An aspartate on a helix, flanked in sequence by a valine and a leucine, is the landmark of this site on an acylphosphatase from the Patescibacteria group. The binder is a nanobody, and numbering is sequential along each chain, not by antibody convention. All structures and effects here come from a predictive model, not from measurement, and real binding may differ.

Target: MSEKQSELHCIVTGRVQGVAYRNFVQAIAVDLSIKGFVANLPDGSVEVLAQGEYGVLKVFKNHLQKGPTEARVGTIYEEWREPSKEFERFTIL

Starting nanobody: DVQLQASGGGSVQAGGSLRLSCVASQNISSFNSLGWYRQVPGSQRERVALIYGGFIFYAGSVEGRFTISRDNAKNSIYLQMNNLKPEDSAVYYCRAARGTSYWGQGTQVTVSS

Modelled complex:
């Protein structure tokens, strides 16, 4: 019996590229069994798409705001969706 | 390397109880995430219970009936399953994670109506 899934899409701004942010995100996603991806965008931001249970995704989002030590996370633009595509794992793109 | 050994599965009638155990080959306090998952043939493995930091999460279908716990001294993770239902029948896997996932081999739980 599958549990209800939510999808969290985030655009993370700030000093978030070249500071191991994507590796940080993937490690947290693995720990929380979240599927999706994280990718650098050309404008210097980071895109995160995460699928999982709503409560778990809330904890995940808090980690995105903290980031690793060398990051300086700015505004996170978040959108909550219904999952439209199934992911098998959490990938760095 | 990390080895996880799950045990405690078996057959019970609906309404019964089982306690699953999972013993790790390494100190379980070194993991960020400890959990139990289950899988019915032909379906994806689904999370049943998770300890992450100070948080504990349960699948809605088991909340109030199942309790995850840990014993650091014994390097063990437990799942107490009460008021079992036929839909709880599955292979149960324990999992530990610290940026990488490590899985036990599973233990079968079968609940008869």
């Amino acid at each position: 019996m599958s549990e209800k899934q939510s999808e969290l899409h985030c655009i993370v701004t700030g000093r978030v590229q070249g500071v191991a942010y994507r590796n940080f995100v993937q490690a947290i996603a693995v720990d929380l069994s979240i599927k999706g991806f994280v990718a650098n965008l050309p404008d210097g931001s980071v895109e995160v798409l995460a699928q999982g249970e709503y409560g778990v995704l809330k904890v995940f989002k808090n980690h995105l705001q903290k980031g690793p030590t060398e990051a300086r996370v700015g505004t996170i633009y978040e959108e909550w969706r219904e999952p439209s595509k199934e992911f098998e794992r959490f990938t760095i793109l | 390397d990390v080895q996880l050994q799950a045990s405690g599965g078996g057959s019970v009638q609906a309404g019964g109880s089982l306690r699953l155990s999972c013993v790790a080959s390494q100190n379980i306090s070194s993991f960020n995430s400890l959990g139990w998952y289950r899988q019915v043939p032909g379906s994806q493995r689904e999370r049943v219970a998770l300890i992450y930091g100070g948080f504990i999460f349960y699948a809605g279908s088991v909340e109030g009936r199942f309790t995850i716990s840990r014993d650091n001294a014994k390097n063990s993770i437990y799942l107490q399953m009460n008021n079992l239902k036929p839909e709880d029948s599955a292979v149960y896997y324990c999992r530990a994670a610290r940026g990488t996932s490590y899985w036990g081999q599973g233990t079968q739980v079968t609940v008869s109506s």

That aspartate is the target's Asp31, approached by CDR1 and CDR3. CDR2 covers the target's Leu32, Val56, Val59 and His63, while the framework reaches its loop residues Glu3, Ser33 and Glu53. Mutations are always in the binder, and the residues they contact are the target's.

## Design 1

Leu50Pro/Tyr52Trp alters CDR2, where Leu50 grazes Asp31 and Leu32, and Tyr52 packs against both, plus Val59 and His63, hydrogen bonding to the histidine. The computed result is much weaker binding. No reliable pose emerges; proline may distort the strand, or the indole may be too large.

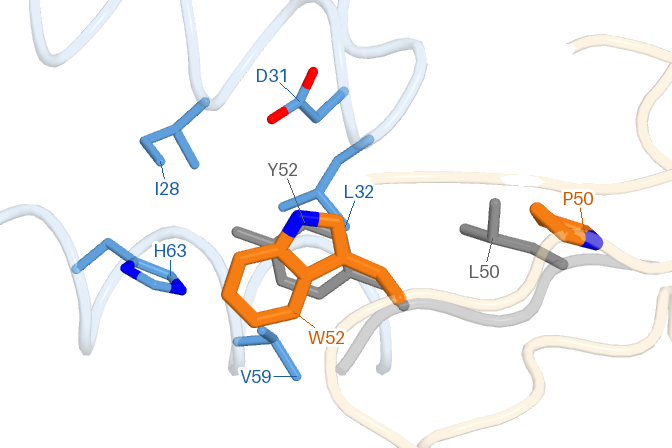
Leu50Pro/Tyr52Trp on the earlier pose near Asp31, Leu32 and His63, with old side chains gray, new ones orange and target residues blue. In every panel, a dashed line is a polar contact in that particular model; the description keeps to bonds found in a majority of the models.

## Design 2

Tyr52Gly/Phe57Val/Gly99Leu changes the same tyrosine, a CDR2 ring lying on the target's Gly55 and Val56, and a CDR3 glycine whose backbone bonds to Asp31. The combination is predicted to be strongly unfavorable. The model cannot place the binder confidently, plausibly because two aromatic contacts go at once.

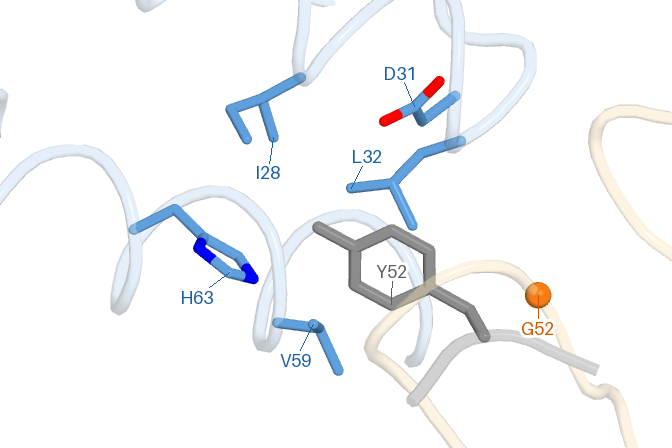
Tyr52Gly beside the target's Ile28, Leu32, Val59 and His63.

## Design 3

Tyr52Phe/Phe55Tyr/Thr100Ile removes the hydroxyl at 52, adds one to a CDR2 ring resting on Val59, and replaces a CDR3 threonine brushing Val30. Following these mutations, the binder is expected to bind more tightly, and it becomes the running best.

Phe52 gives up the His63 hydrogen bond but keeps its packing and adds Ile28, and Leu50 settles onto Leu32. Tyr55 and Ile100 keep their predecessors' contacts. Arg98 loses a backbone bond to Asp31, and Asn32 and Phe57 lose some packing. A plain ring may suit this greasy patch better, though no mutation is tested alone.

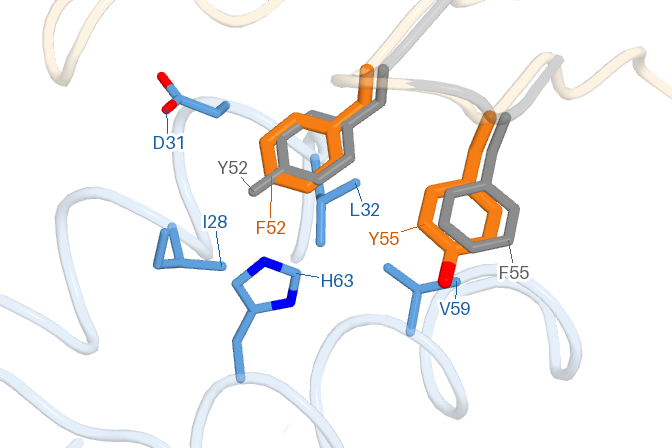
Tyr52Phe/Phe55Tyr against the target's Ile28, Leu32, Val59 and His63.

## Design 4

Ser33Asn/Tyr55Lys/Ala97Leu replaces the CDR1 serine that packs on Asp31 and bonds to its backbone, the ring on Val59, and a CDR3 alanine skimming Asp31. This is likely a major setback. The pose becomes uncertain, perhaps because larger side chains crowd the aspartate.

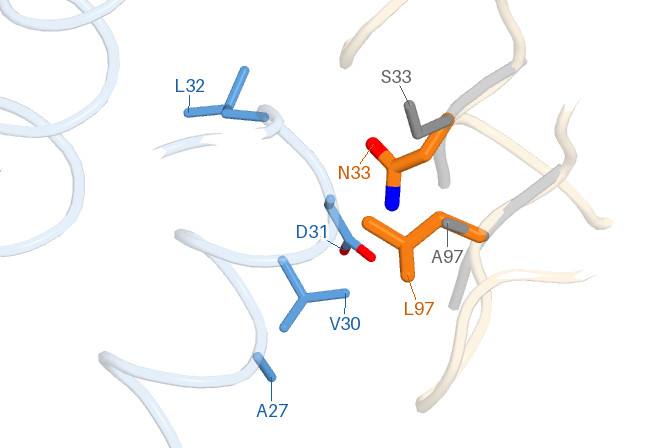
Ser33Asn/Ala97Leu on the earlier pose, near the target's Val30 and Asp31.

## Design 5

Ser33Arg/Phe52Thr changes that serine again, along with the ring spanning Ile28 to His63. The calculation gives far weaker binding, with no dependable pose. Arginine could pair with Asp31 in principle but may lack room, and threonine probably cannot cover the hydrophobic patch.

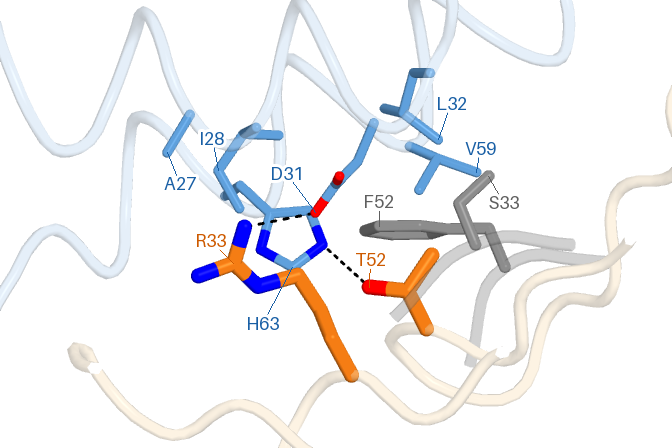
Ser33Arg/Phe52Thr near the target's Asp31, Leu32 and Val59.

## Design 6

Asn32Leu/Gly99Glu changes two hydrogen-bonding partners of Asp31, one in CDR1 and one in CDR3. The pair is predicted to be highly unfavorable, and docking is unresolved. Leucine has no polar side chain to offer, and glutamate would bring like charge toward the aspartate.

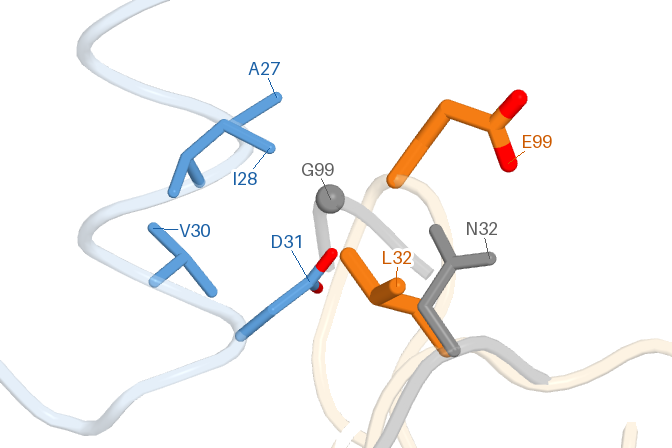
Asn32Leu/Gly99Glu on the earlier pose, around the target's Asp31.

## Design 7

Leu50Arg/Tyr55Gly replaces the CDR2 side chains packed on the target's Leu32 and Val59. Afterward, the binder is expected to hold much less tightly. No convincing complex forms, possibly because a charge is pushed against leucine while glycine loosens the loop.

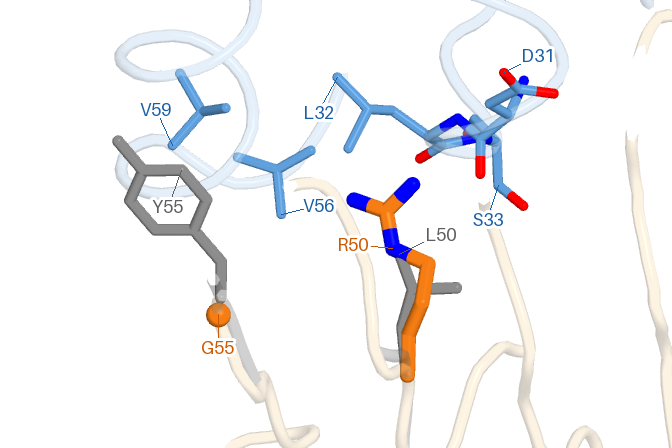
Leu50Arg/Tyr55Gly on the earlier pose, near the target's Leu32 and Val59.

## Design 8

Asn32Ile/Ser33Tyr/Phe52Trp alters both CDR1 contacts with Asp31 and the ring on the hydrophobic patch. The likely outcome is a severe setback. The model finds no settled arrangement; all three add bulk, so crowding is a reasonable guess.

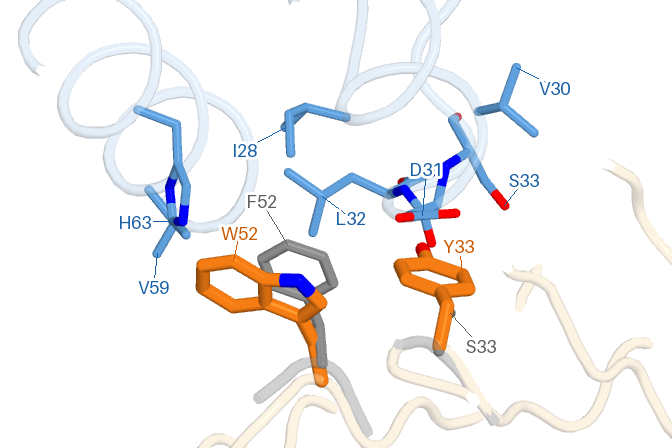
Ser33Tyr/Phe52Trp on the earlier pose, near the target's Asp31, Leu32 and His63.

## Design 9

Arg95Met/Arg98Tyr removes two CDR3 arginines. Arg95 bonds to the target's Ser33 and the backbone of Val30 and Asp31, while Arg98 only brushes Asp31. Computed binding is much weaker, without a trustworthy pose. Methionine cannot reproduce the guanidinium's hydrogen bonds, and losing positive charge near an aspartate may also hurt.

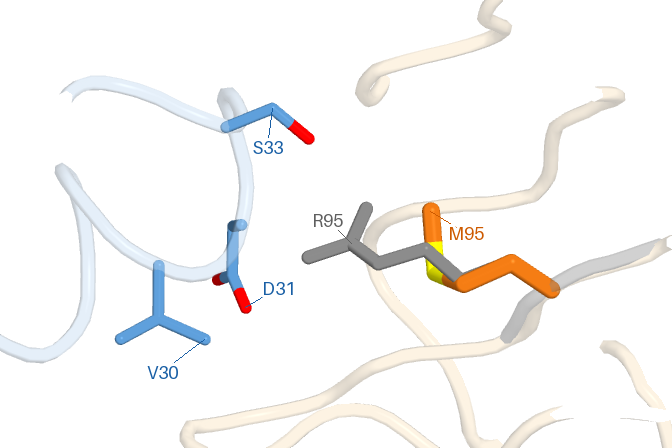
Arg95Met on the earlier pose, by the target's Val30, Asp31 and Ser33.

## Design 10

Asn32Arg/Ser33Arg/Ala59Leu changes the CDR1 pair on Asp31 and a CDR2 alanine packed against Glu3. The set is predicted to be very unfavorable, leaving the binder's position undefined. Complementary charge apparently is not enough, perhaps because these long side chains do not fit.

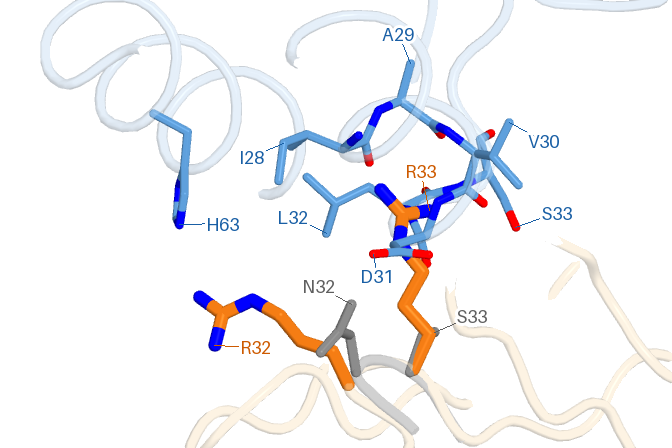
Asn32Arg/Ser33Arg on the earlier pose, around the target's Asp31.

## Design 11

Leu50Ser/Tyr58Arg/Gly99Tyr replaces the leucine on the target's Leu32, a CDR2 tyrosine grazing Glu53, and the glycine bonded to Asp31. With these, the binder is expected to bind far less tightly. No clear pose survives. Serine would give up nonpolar packing, and the CDR3 turn may need glycine.

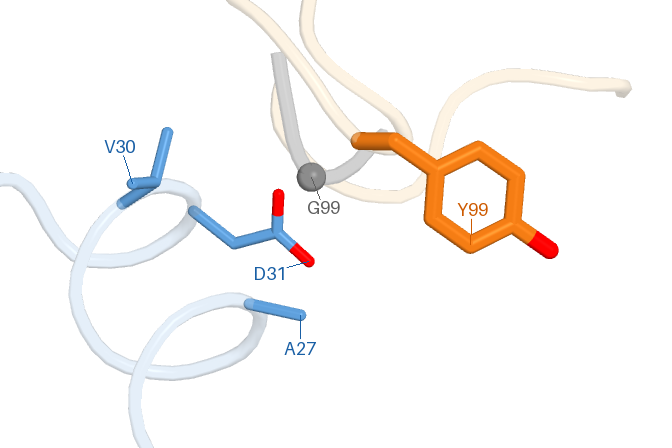
Gly99Tyr on the earlier pose, near the target's Ala27, Val30 and Asp31.

## Design 12

Ser30Arg/Ser33Ala changes two CDR1 serines, the first without a steady partner and the second packed against and bonded to Asp31. This is likely an improvement, and it becomes the running best.

Ala33 loses the hydrogen bond but keeps the packing, and Arg98 regains its backbone bond to Asp31. Small size thus seems to matter more than a hydroxyl at 33, consistent with the larger residues tried. Arg30 makes no lasting contact, though its charge could contribute.

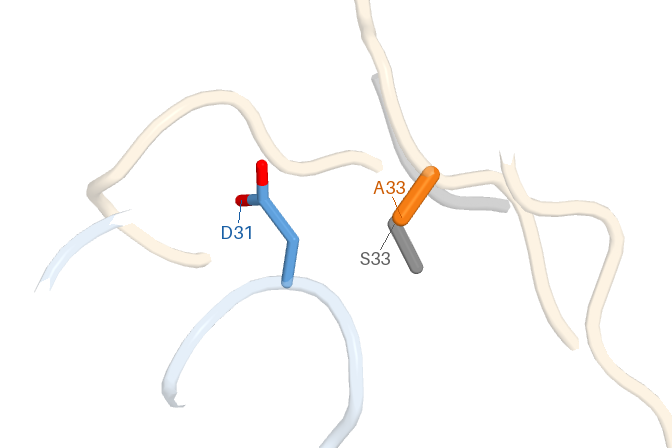
Ser33Ala beside the target's Asp31.

## Design 13

Gly53Leu/Ser101Ala replaces a CDR2 glycine with no stable contact and a CDR3 serine just reaching Val30. The computation gives tighter binding, making this the running best. Leu53 only grazes His63 and Ala101 still only grazes Val30, so the contacts do little to explain the gain.

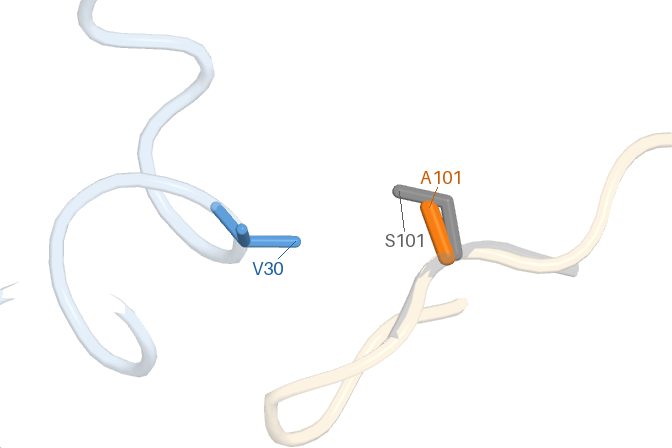
Ser101Ala beside the target's Val30.

## Design 14

Leu53Thr/Ile100Pro changes two residues lightly touching His63 and Val30, respectively. The pair is predicted to be strongly unfavorable. Both contacts vanish, but they seem too slight to explain so large a drop; proline may reshape CDR3 next to Gly99.

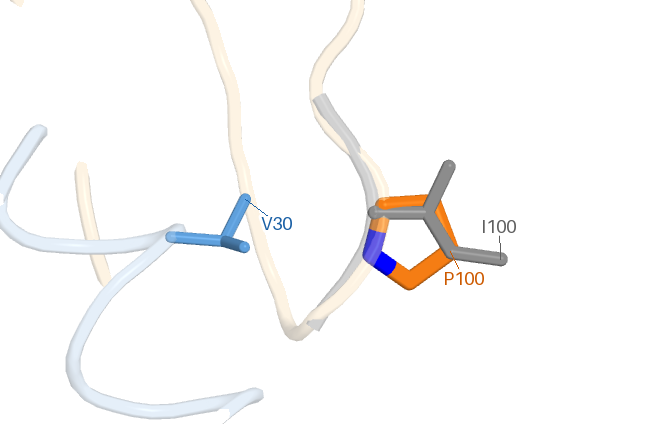
Ile100Pro near the target's Val30.

## Design 15

Phe52Asn/Ala59Asn puts amides in place of the ring on the hydrophobic patch and the alanine on Glu3. Following this, binding is expected to be much looser.

Asn52 bonds to His63 and touches Leu32, but no longer packs on Ile28, Asp31, Val59 or His63. Leu50 loses its grip on Leu32, and Asn59 scarcely reaches Glu3. One hydrogen bond appears to be poor compensation for broad packing.

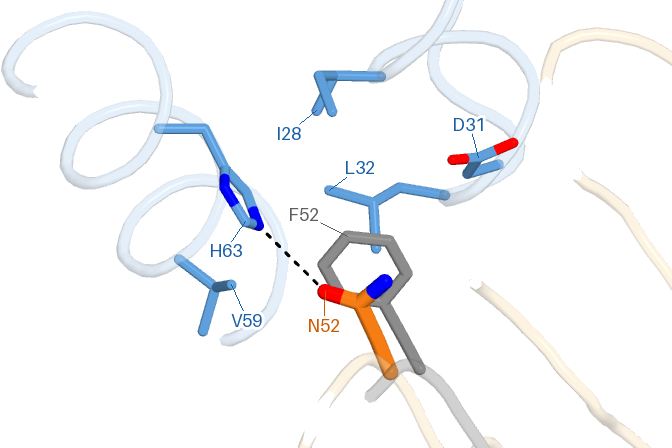
Phe52Asn among the target's Ile28, Leu32, Val59 and His63.

## Design 16

Leu50Tyr/Ala59Gly/Gly99Ser alters contacts with the target's Leu32, Glu3 and Asp31, in that order. This is likely a large setback, with no credible pose. Tyrosine may overfill its space, or even serine may be too much at 99; the effects cannot be separated.

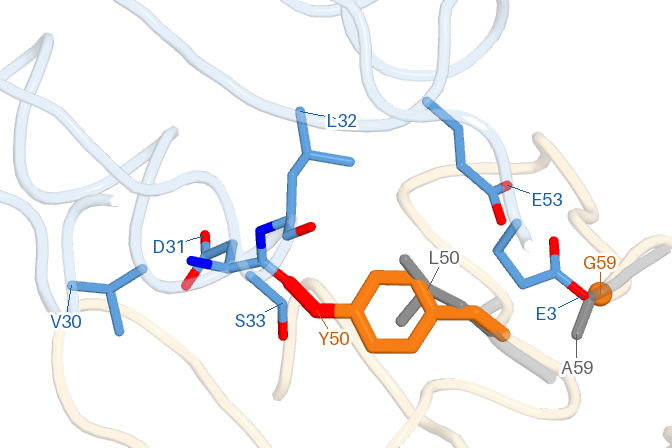
Leu50Tyr/Ala59Gly on the earlier pose, near the target's Glu3 and Leu32.

## Design 17

Tyr55Asn/Tyr58Ile removes one CDR2 ring packed on Val59 and another skimming Glu53. Computed binding is essentially unaltered, and the running best stands. Asn55 just reaches Val59 and Ile58 has no steady partner, suggesting that neither ring is essential. The earlier losses involving position 55 may owe more to the accompanying mutations.

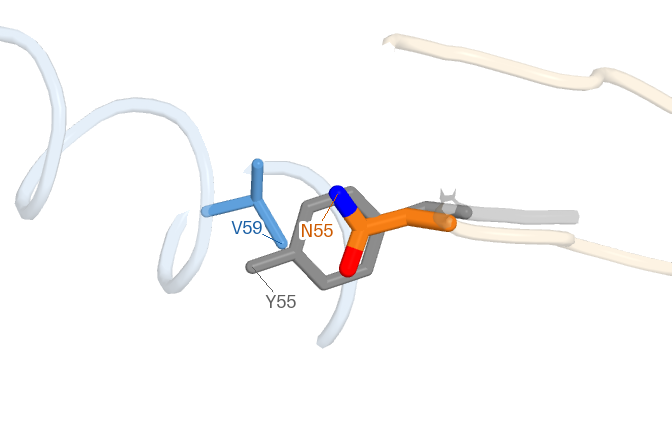
Tyr55Asn beside the target's Val59.

## Design 18

Phe57Trp/Ala97Asn enlarges the ring now lying on Val56 and Val59 and the alanine brushing Asp31. The pair is predicted to be very unfavorable, and the pose is indeterminate. Either position may lack space for a bigger side chain.

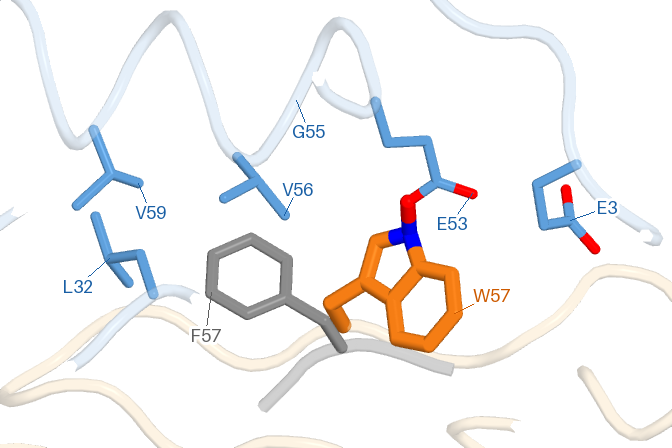
Phe57Trp near the target's Gly55, Val56 and Val59.

## What the target wants

The overall best is design 13, carrying Ser30Arg/Ser33Ala/Tyr52Phe/Gly53Leu/Phe55Tyr/Thr100Ile/Ser101Ala. It is predicted to bind far better than the start, with a confidently modelled interface.

Final nanobody: DVQLQASGGGSVQAGGSLRLSCVASQNISRFNALGWYRQVPGSQRERVALIFLGYIFYAGSVEGRFTISRDNAKNSIYLQMNNLKPEDSAVYYCRAARGIAYWGQGTQVTVSS

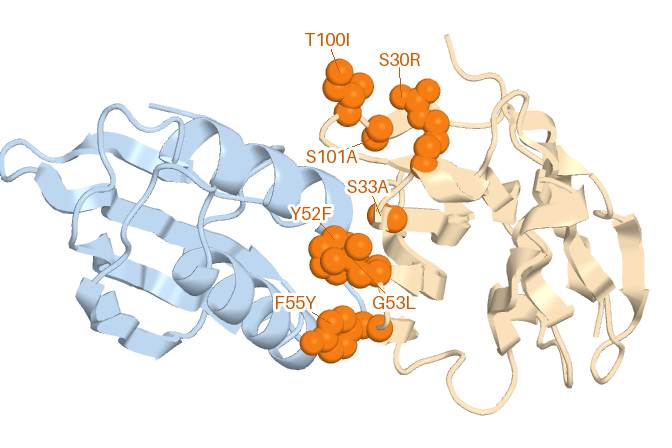
The final complex, with the target pale blue, the binder pale orange and side chains that differ from the start as orange spheres.

Around the target's Asp31, the predictions favor a close, polar fit: hydrogen bonds from the binder's Asn32, Arg95 and the backbone of Arg98 and Gly99, with small residues at 33 and 97. Over the target's Ile28, Leu32, Val56 and Val59, they favor leucine at binder position 50 and phenylalanines at 52 and 57. Positions 55 and 58 appear more forgiving.

At the target's loops, the favored design keeps binder Tyr37 bonded to Ser33, Arg47 in a salt bridge with Glu53, and Ala59, Gly60 and Ser61 against Glu3. The binder's Glu46 lies near Glu3, a possible repulsion that goes untested.

The predictions argue against bulk at binder position 33 even when positively charged, tryptophan or small residues at 52 and 57, proline at 50 or 100, and replacing Leu50, Arg95 or Gly99. Since every design combines mutations, these preferences remain inferences.